The target was the probable S-adenosyl-L-methionine-binding protein MTH_1797 from Euryarchaeota.

Target sequence (possibly a single domain): MSDMEIRIRPVGVVRSPFKTRSDAPAQGRFSSEESEIHIFPEYLDAVDGLELFSHIFVLYWLHLAERNVLRVVPRGKRKKRGVFSTRAPARPNPVGLCLVELLECGEILRVRGLDALDGSPVIDIKPYYEDIDSLGF

Starting minibinder: GYTKAEHEAEFEARLQFYIDVRAPFKSGLIKGIDTDSIASPEEARAHLRRYMDRQWELYVARQ

Modelled complex:
Amino acid sequence: MSDMEIRIRPVGVVRSPFKTRSDAPAQGRFSSEESEIHIFPEYLDAVDGLELFSHIFVLYWLHLAERNVLRVVPRGKRKKRGVFSTRAPARPNPVGLCLVELLECGEILRVRGLDALDGSPVIDIKPYYEDIDSLGF
Amino acid sequence: GYTKAEHEAEFEARLQFYIDVRAPFKSGLIKGIDTDSIASPEEARAHLRRYMDRQWELYVARQ
């Protein structure tokens, strides 16, 4: 029986032009900058079929973020809000979420619009399905 | 065109890259995720070998 510890395995690493938080765009999806996601060799089979999608969600780990925070003042605001109503990095499980354009697919995923810092661990990738994920507003 | 010798050189270069880029994960600087799960260099070589062999087969089939 597994103990109650949740162990999340990194599956890859980000190579991006963003070395510090101030270098990263406020809204990654609107950035024209390209990044690479290097999938670790032990997970390369998981990439099969991903080439069929023009966009993907990247979940990455913000290992430097503060974790004992439940309320923050969001960027450009004056009042604290609960972290789940924000995309602030400081949160109990600092998972970054970014919708990106997939430009090339292989052992290296070349993407556009990723807001992750260089060296960020990648923890998961999911395809974007327009008919499910788009709200159509 | 693209030769088997070039493909093998690419394999060795990619393997070395993975060894190098994983060093920060082994140093204890990255907290909160299971860095012990990262494959050894020997295991990574085997996984990459299988993948790169498949890519060569696909390349040959397209010629």

No binder was made or tested, and all structures and binding effects were computed.

## Mutant 1: Phe25Tyr and Ile33Phe

The Phe25Tyr/Ile33Phe mutant was predicted to bind about as strongly as the starting design, which remained the running best. In the binder's loop, Phe33 kept isoleucine's contacts with target Ile8, Pro10, Trp61 and Pro121 and also reached Ile123. In helix 1, the more polar Tyr25 retained target Pro10 but lost Val13, Phe40 and Pro121. Gains and losses may have cancelled.

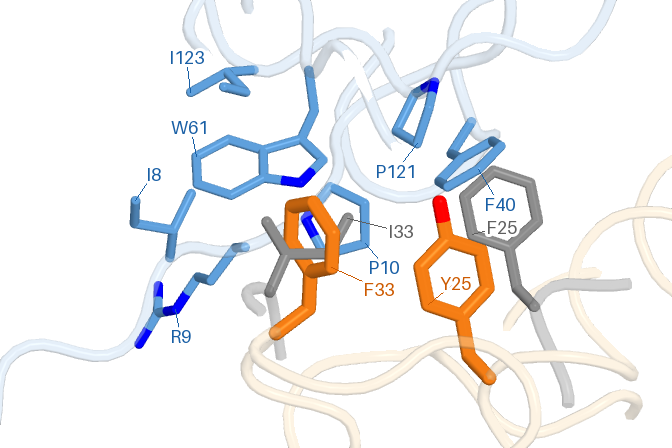
Ile33Phe and Phe25Tyr near target Pro10, Phe40, Trp61, Pro121 and Ile123, with old side chains gray, new ones orange and target residues blue. In every panel, a dashed line is a polar contact in that particular model; the description keeps to bonds found in a majority of the models.

## Mutant 2: Met52Tyr

Under Met52Tyr, predicted affinity went up. Methionine in helix 2 had only grazed target Glu107, whereas tyrosine lay against it and formed a hydrogen bond. A ring bearing a hydrogen-bond donor appeared to suit this acidic site. The mutant became the running best.

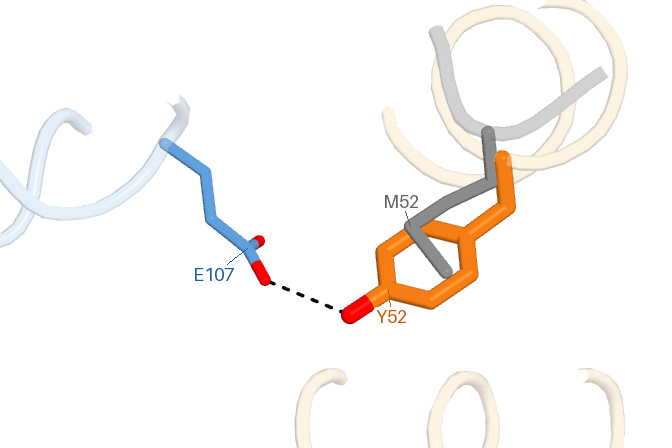
Met52Tyr beside target Glu107.

## Mutant 3: Arg50Lys

The affinity of Arg50Lys was estimated to be close to that of the running best. Both side chains formed a salt bridge from helix 2 to target Asp45, suggesting that either positive group served. Arg50 was retained.

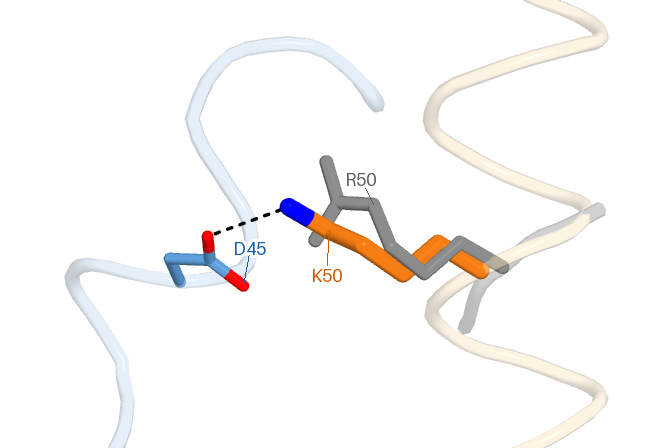
Arg50Lys beside target Asp45.

## Mutant 4: Phe17Pro and Val21Tyr

The Phe17Pro/Val21Tyr mutant was predicted to bind less strongly and was discarded. Pro17 lost phenylalanine's contact with target His38, although Tyr21 kept Val13 and added Arg15 and His38. Proline may have disrupted helix 1, but neither mutation was tried alone.

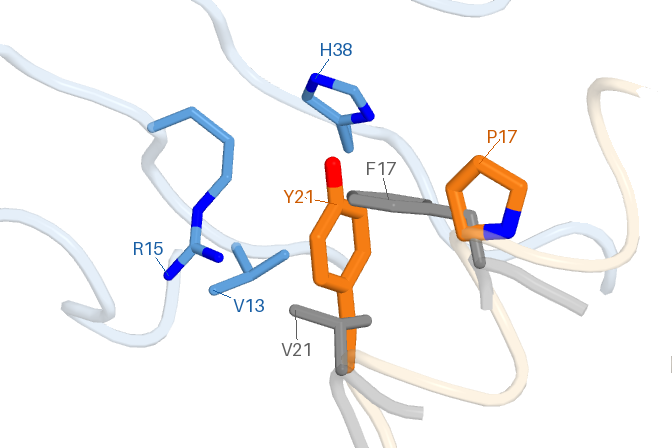
Val21Tyr and Phe17Pro near target Val13, Arg15 and His38.

## Mutant 5: Gly28Glu

With Gly28Glu, modelled affinity went down, and glycine was kept. Neither residue touched the target consistently, so contacts did not explain the result. The loop may have needed a backbone conformation that glycine adopts more easily.

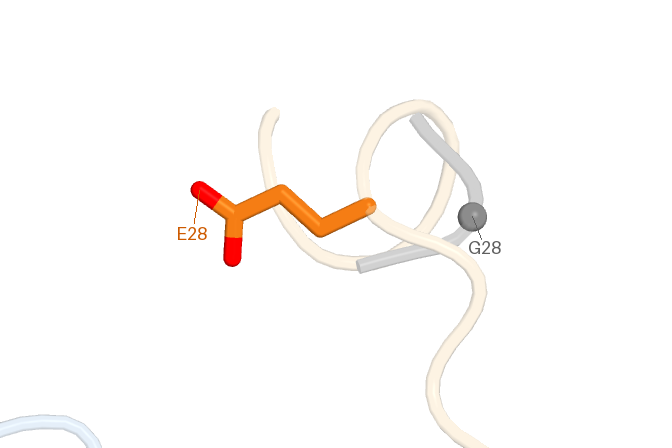
Gly28Glu, with no target residue close enough to draw.

## Mutant 6: Arg14Asp and Tyr51Lys

The affinity of Arg14Asp/Tyr51Lys was estimated to be far below that of the running best, and no reliable binding arrangement emerged. Arg14 in helix 1 had formed a salt bridge to target Glu107 and a hydrogen bond to His38. Tyr51 in helix 2 had rested against target Leu44 and bonded to the Glu107 backbone. Charge repulsion, loss of the ring or both could have been responsible. Neither mutation was kept.

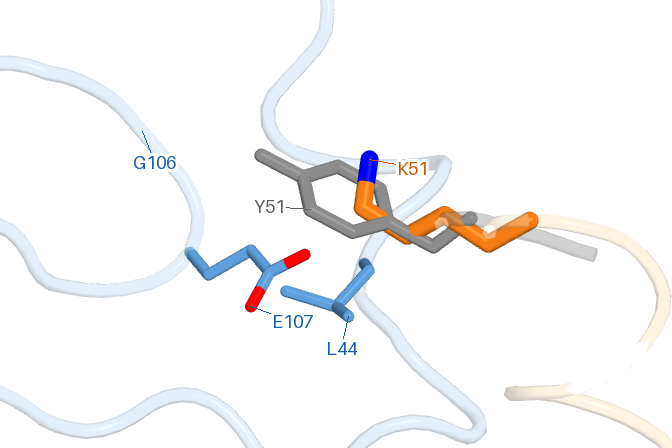
Tyr51Lys near target Leu44, Gly106 and Glu107.

## Mutant 7: Gly32Leu

Gly32Leu was expected to bind far less strongly, could not be placed confidently on the target and was dropped. The loop glycine had just brushed target Trp61 and Arg67. A side chain here may have crowded the site or altered the loop's shape.

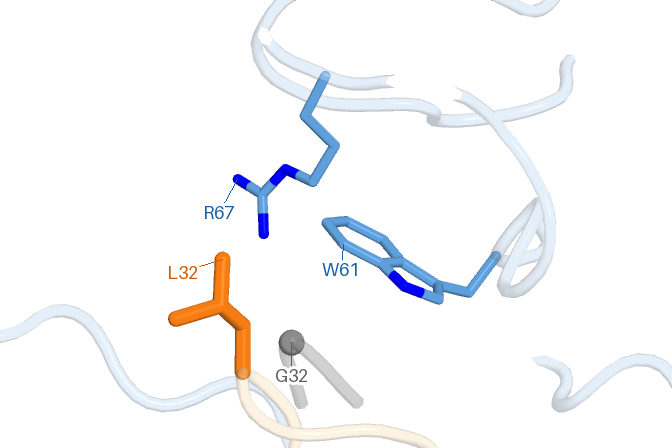
Gly32Leu near target Trp61 and Arg67.

## Mutant 8: Ile33Thr and Tyr51Gln

Under Ile33Thr and Tyr51Gln, predicted affinity fell sharply, and the binder's position became uncertain. Ile33 had nestled against target Pro10, Trp61 and Pro121, and Tyr51 against Leu44 and Glu107. Smaller, more polar replacements presumably covered these surfaces poorly, though their effects could not be separated. Both were rejected.

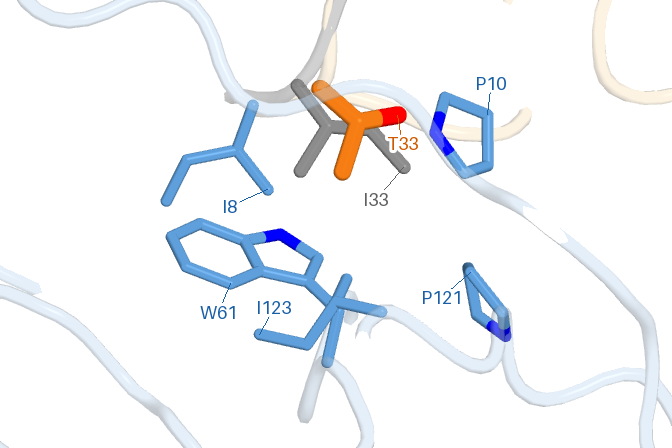
Ile33Thr near target Ile8, Pro10, Trp61, Pro121 and Ile123.

## Mutant 9: Arg22Tyr

The affinity of Arg22Tyr was estimated to be much lower than that of the running best, so arginine stayed. From helix 1, it had contacted target Phe40 and formed a salt bridge with Glu42, while tyrosine made no lasting contact. Binder Tyr18 also lost target His38 and its hydrogen bond to the Ile39 backbone, suggesting that the disturbance spread along the helix.

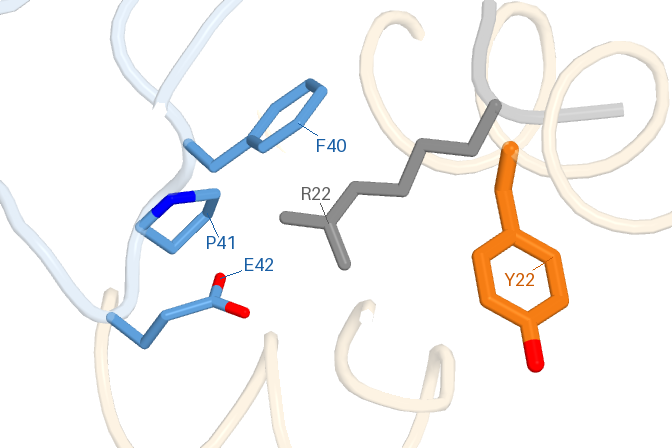
Arg22Tyr near target Phe40, Pro41 and Glu42.

## Mutant 10: Gly32Ala

Gly32Ala was predicted to bind far less strongly and was not kept. Alanine touched target Trp61 and gained a backbone hydrogen bond with Ile8. However, binder Lys31 lost its hydrogen bond to Trp61, and binder Ile33 lost Trp61 and Pro121. Together with Gly32Leu, this suggested that even a methyl group could unseat the loop.

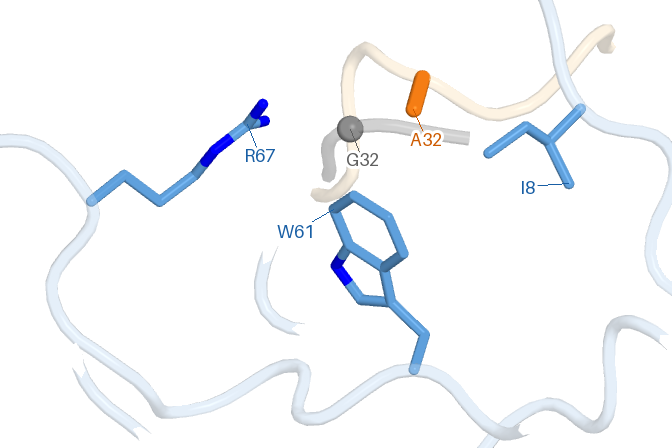
Gly32Ala near target Ile8, Trp61 and Arg67.

## Mutant 11: Glu6Asp and Pro24Glu

With Glu6Asp and Pro24Glu, both in helix 1, computed affinity rose, giving a new running best. Glu24 formed a salt bridge with target Arg15, where proline had made no stable contact, while position 6 stayed off the interface. Binder Phe17 gained target Val13 and binder Val21 gained Phe40, although binder Arg22 lost Phe40 and Glu42. The new charge pair and removal of a helical proline were plausible causes, but Pro24Glu was not tried alone.

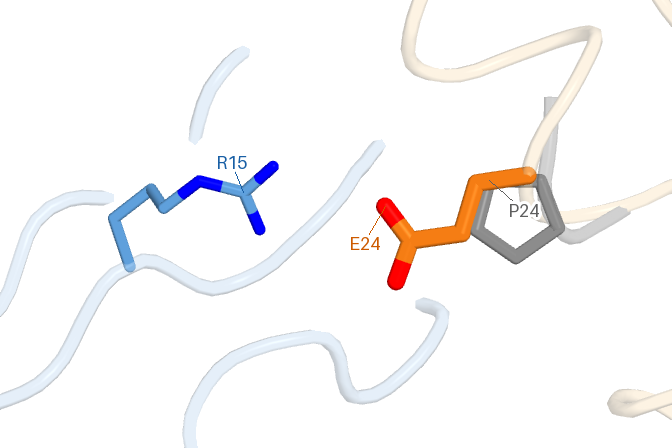
Pro24Glu beside target Arg15.

## Mutant 12: Ala13Glu

The affinity of Ala13Glu was estimated to be similar to that of the running best. This helix 1 position engaged the target with neither side chain, which likely explained its tolerance of a charge. Ala13 was retained.

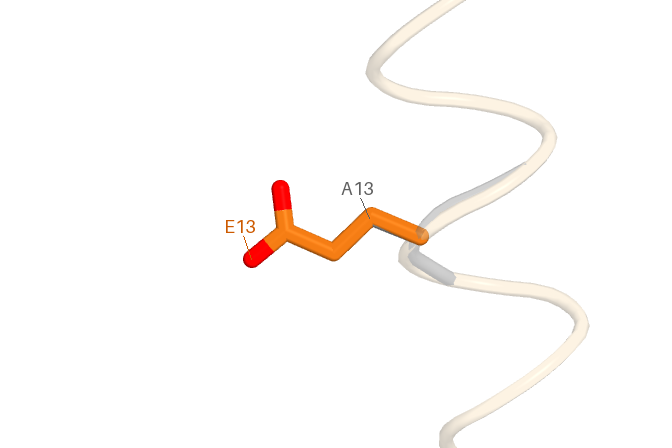
Ala13Glu, with no target residue in drawing range.

## Mutant 13: Lys31Leu and Ala44Leu

The Lys31Leu/Ala44Leu mutant was expected to bind far less strongly and was discarded. The binder shifted, and the backbone hydrogen bond from position 31 to target Trp61 disappeared. Ala44 in helix 2 had lightly touched target Pro41, but neither leucine held a contact. Extra bulk at position 44 or a rearranged loop might have caused the shift.

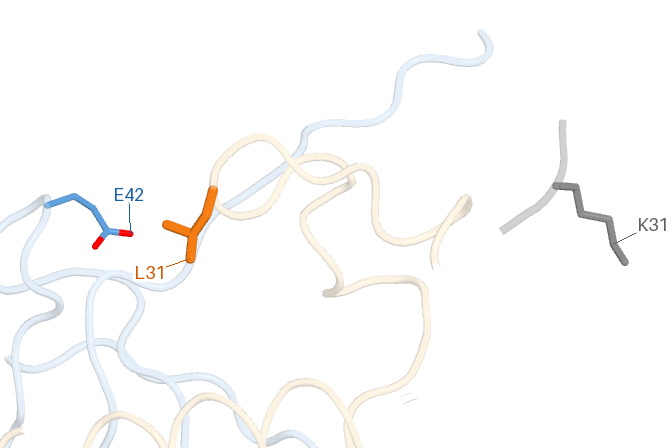
Lys31Leu and target Glu42, with the old binder overlaid on the new pose.

## Mutant 14: Ala5Glu

Under Ala5Glu, predicted affinity held steady. Neither side chain, near the start of helix 1, made a persistent target contact, so the charge apparently had little to act on. The running best was unchanged.

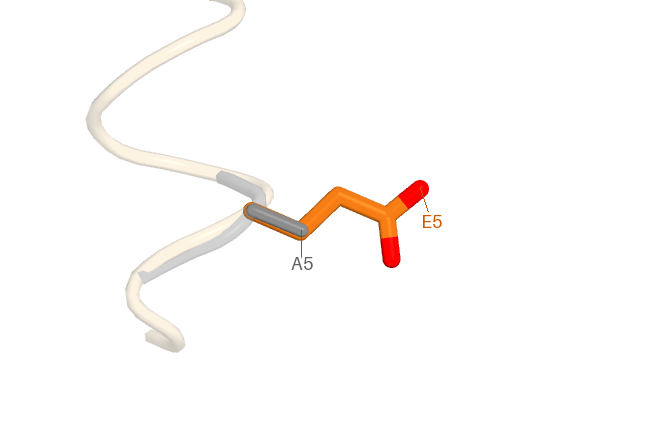
Ala5Glu, with no target residue near enough to show.

## Mutant 15: Phe17Tyr

The affinity of Phe17Tyr was estimated to be close to that of the running best. Phenylalanine had lain against target Val13, Arg15 and His38. Tyrosine kept His38 and hydrogen-bonded to Arg15 but lost Val13, an apparently even exchange of nonpolar for polar contact. Phe17 stayed.

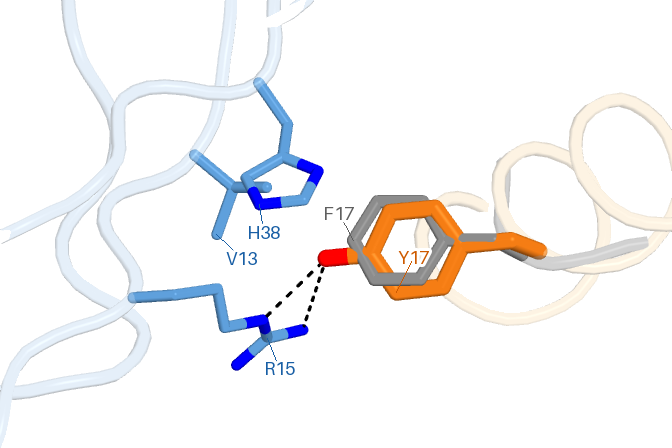
Phe17Tyr near target Val13, Arg15 and His38.

## Mutant 16: Lys31Tyr and Ile33Lys

The Lys31Tyr/Ile33Lys mutant was predicted to bind much less strongly and was rejected. Tyr31 reached target Pro10 but lacked the backbone hydrogen bond to Trp61. Lys33 lost all of isoleucine's contacts, and binder Asp34 lost its backbone pairing with target Ile8. A charge likely suited this hydrophobic patch poorly, though Lys31Tyr may also have contributed.

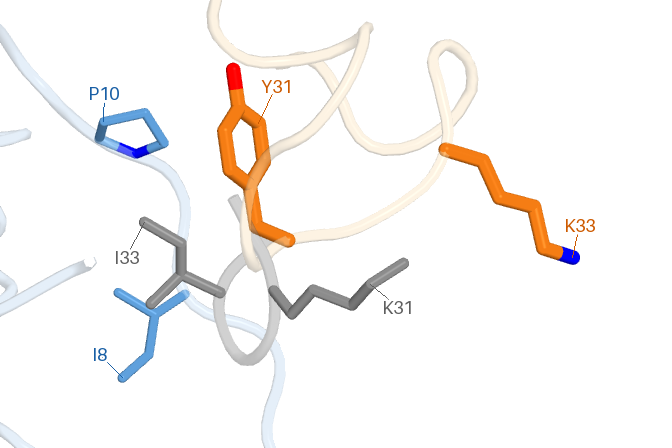
Ile33Lys and Lys31Tyr near target Ile8 and Pro10, with the old binder overlaid on the new pose.

## Mutant 17: Arg14His and Ile30Leu

With Arg14His and Ile30Leu, modelled affinity dropped steeply, and neither was kept. Leu30 preserved the loop's contacts with target His63 and Pro121. His14, shorter than arginine and mostly uncharged, still touched target Glu107 but lost the salt bridge, the His38 hydrogen bond and the Ile108 contact. Binder Tyr18 also lost its hydrogen bonds to target Ile39 and Glu107. These losses pointed to Arg14His, without isolating it.

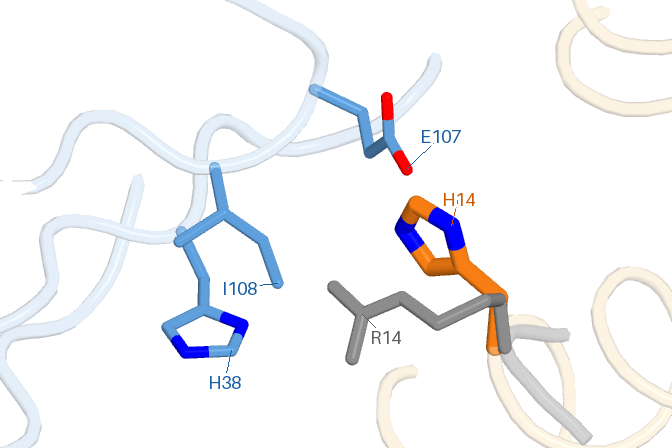
Arg14His near target His38, Glu107 and Ile108.

## Final design and target preferences

The best design was mutant 11, which carried Glu6Asp, Pro24Glu and Met52Tyr. Its interface was modelled with confidence, and it was predicted to bind far more strongly than the starting design.

Final sequence: GYTKADHEAEFEARLQFYIDVRAEFKSGLIKGIDTDSIASPEEARAHLRRYYDRQWELYVARQ

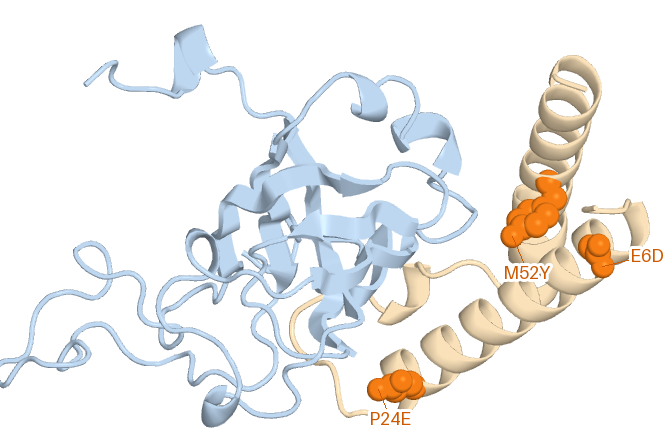
The final complex, with the target pale blue, the binder pale orange and side chains that differ from the start as orange spheres.

Around target Glu107, the predictions favored a long cationic side chain at binder position 14 and hydrogen-bonding aromatics at 18, 51 and 52. Near target Arg15, they favored an acid at 24 and a ring at 17, while either arginine or lysine at 50 suited target Asp45. Hydrophobic binder residues at 25, 30 and 33 covered the patch formed by target Pro10, Trp61 and Pro121, alongside backbone hydrogen bonds from 31 and 34. Much of this evidence came from paired mutations or contacts alone.

The predictions argued against replacing binder Gly28 or Gly32 and against tyrosine at 22. Less directly, they disfavored polar residues at 33, proline at 17, and changes to Arg14, Lys31, Ala44 or Tyr51. Overall, they favored adding polar partners for the target's charged residues while preserving the loop's shape and hydrophobic contacts.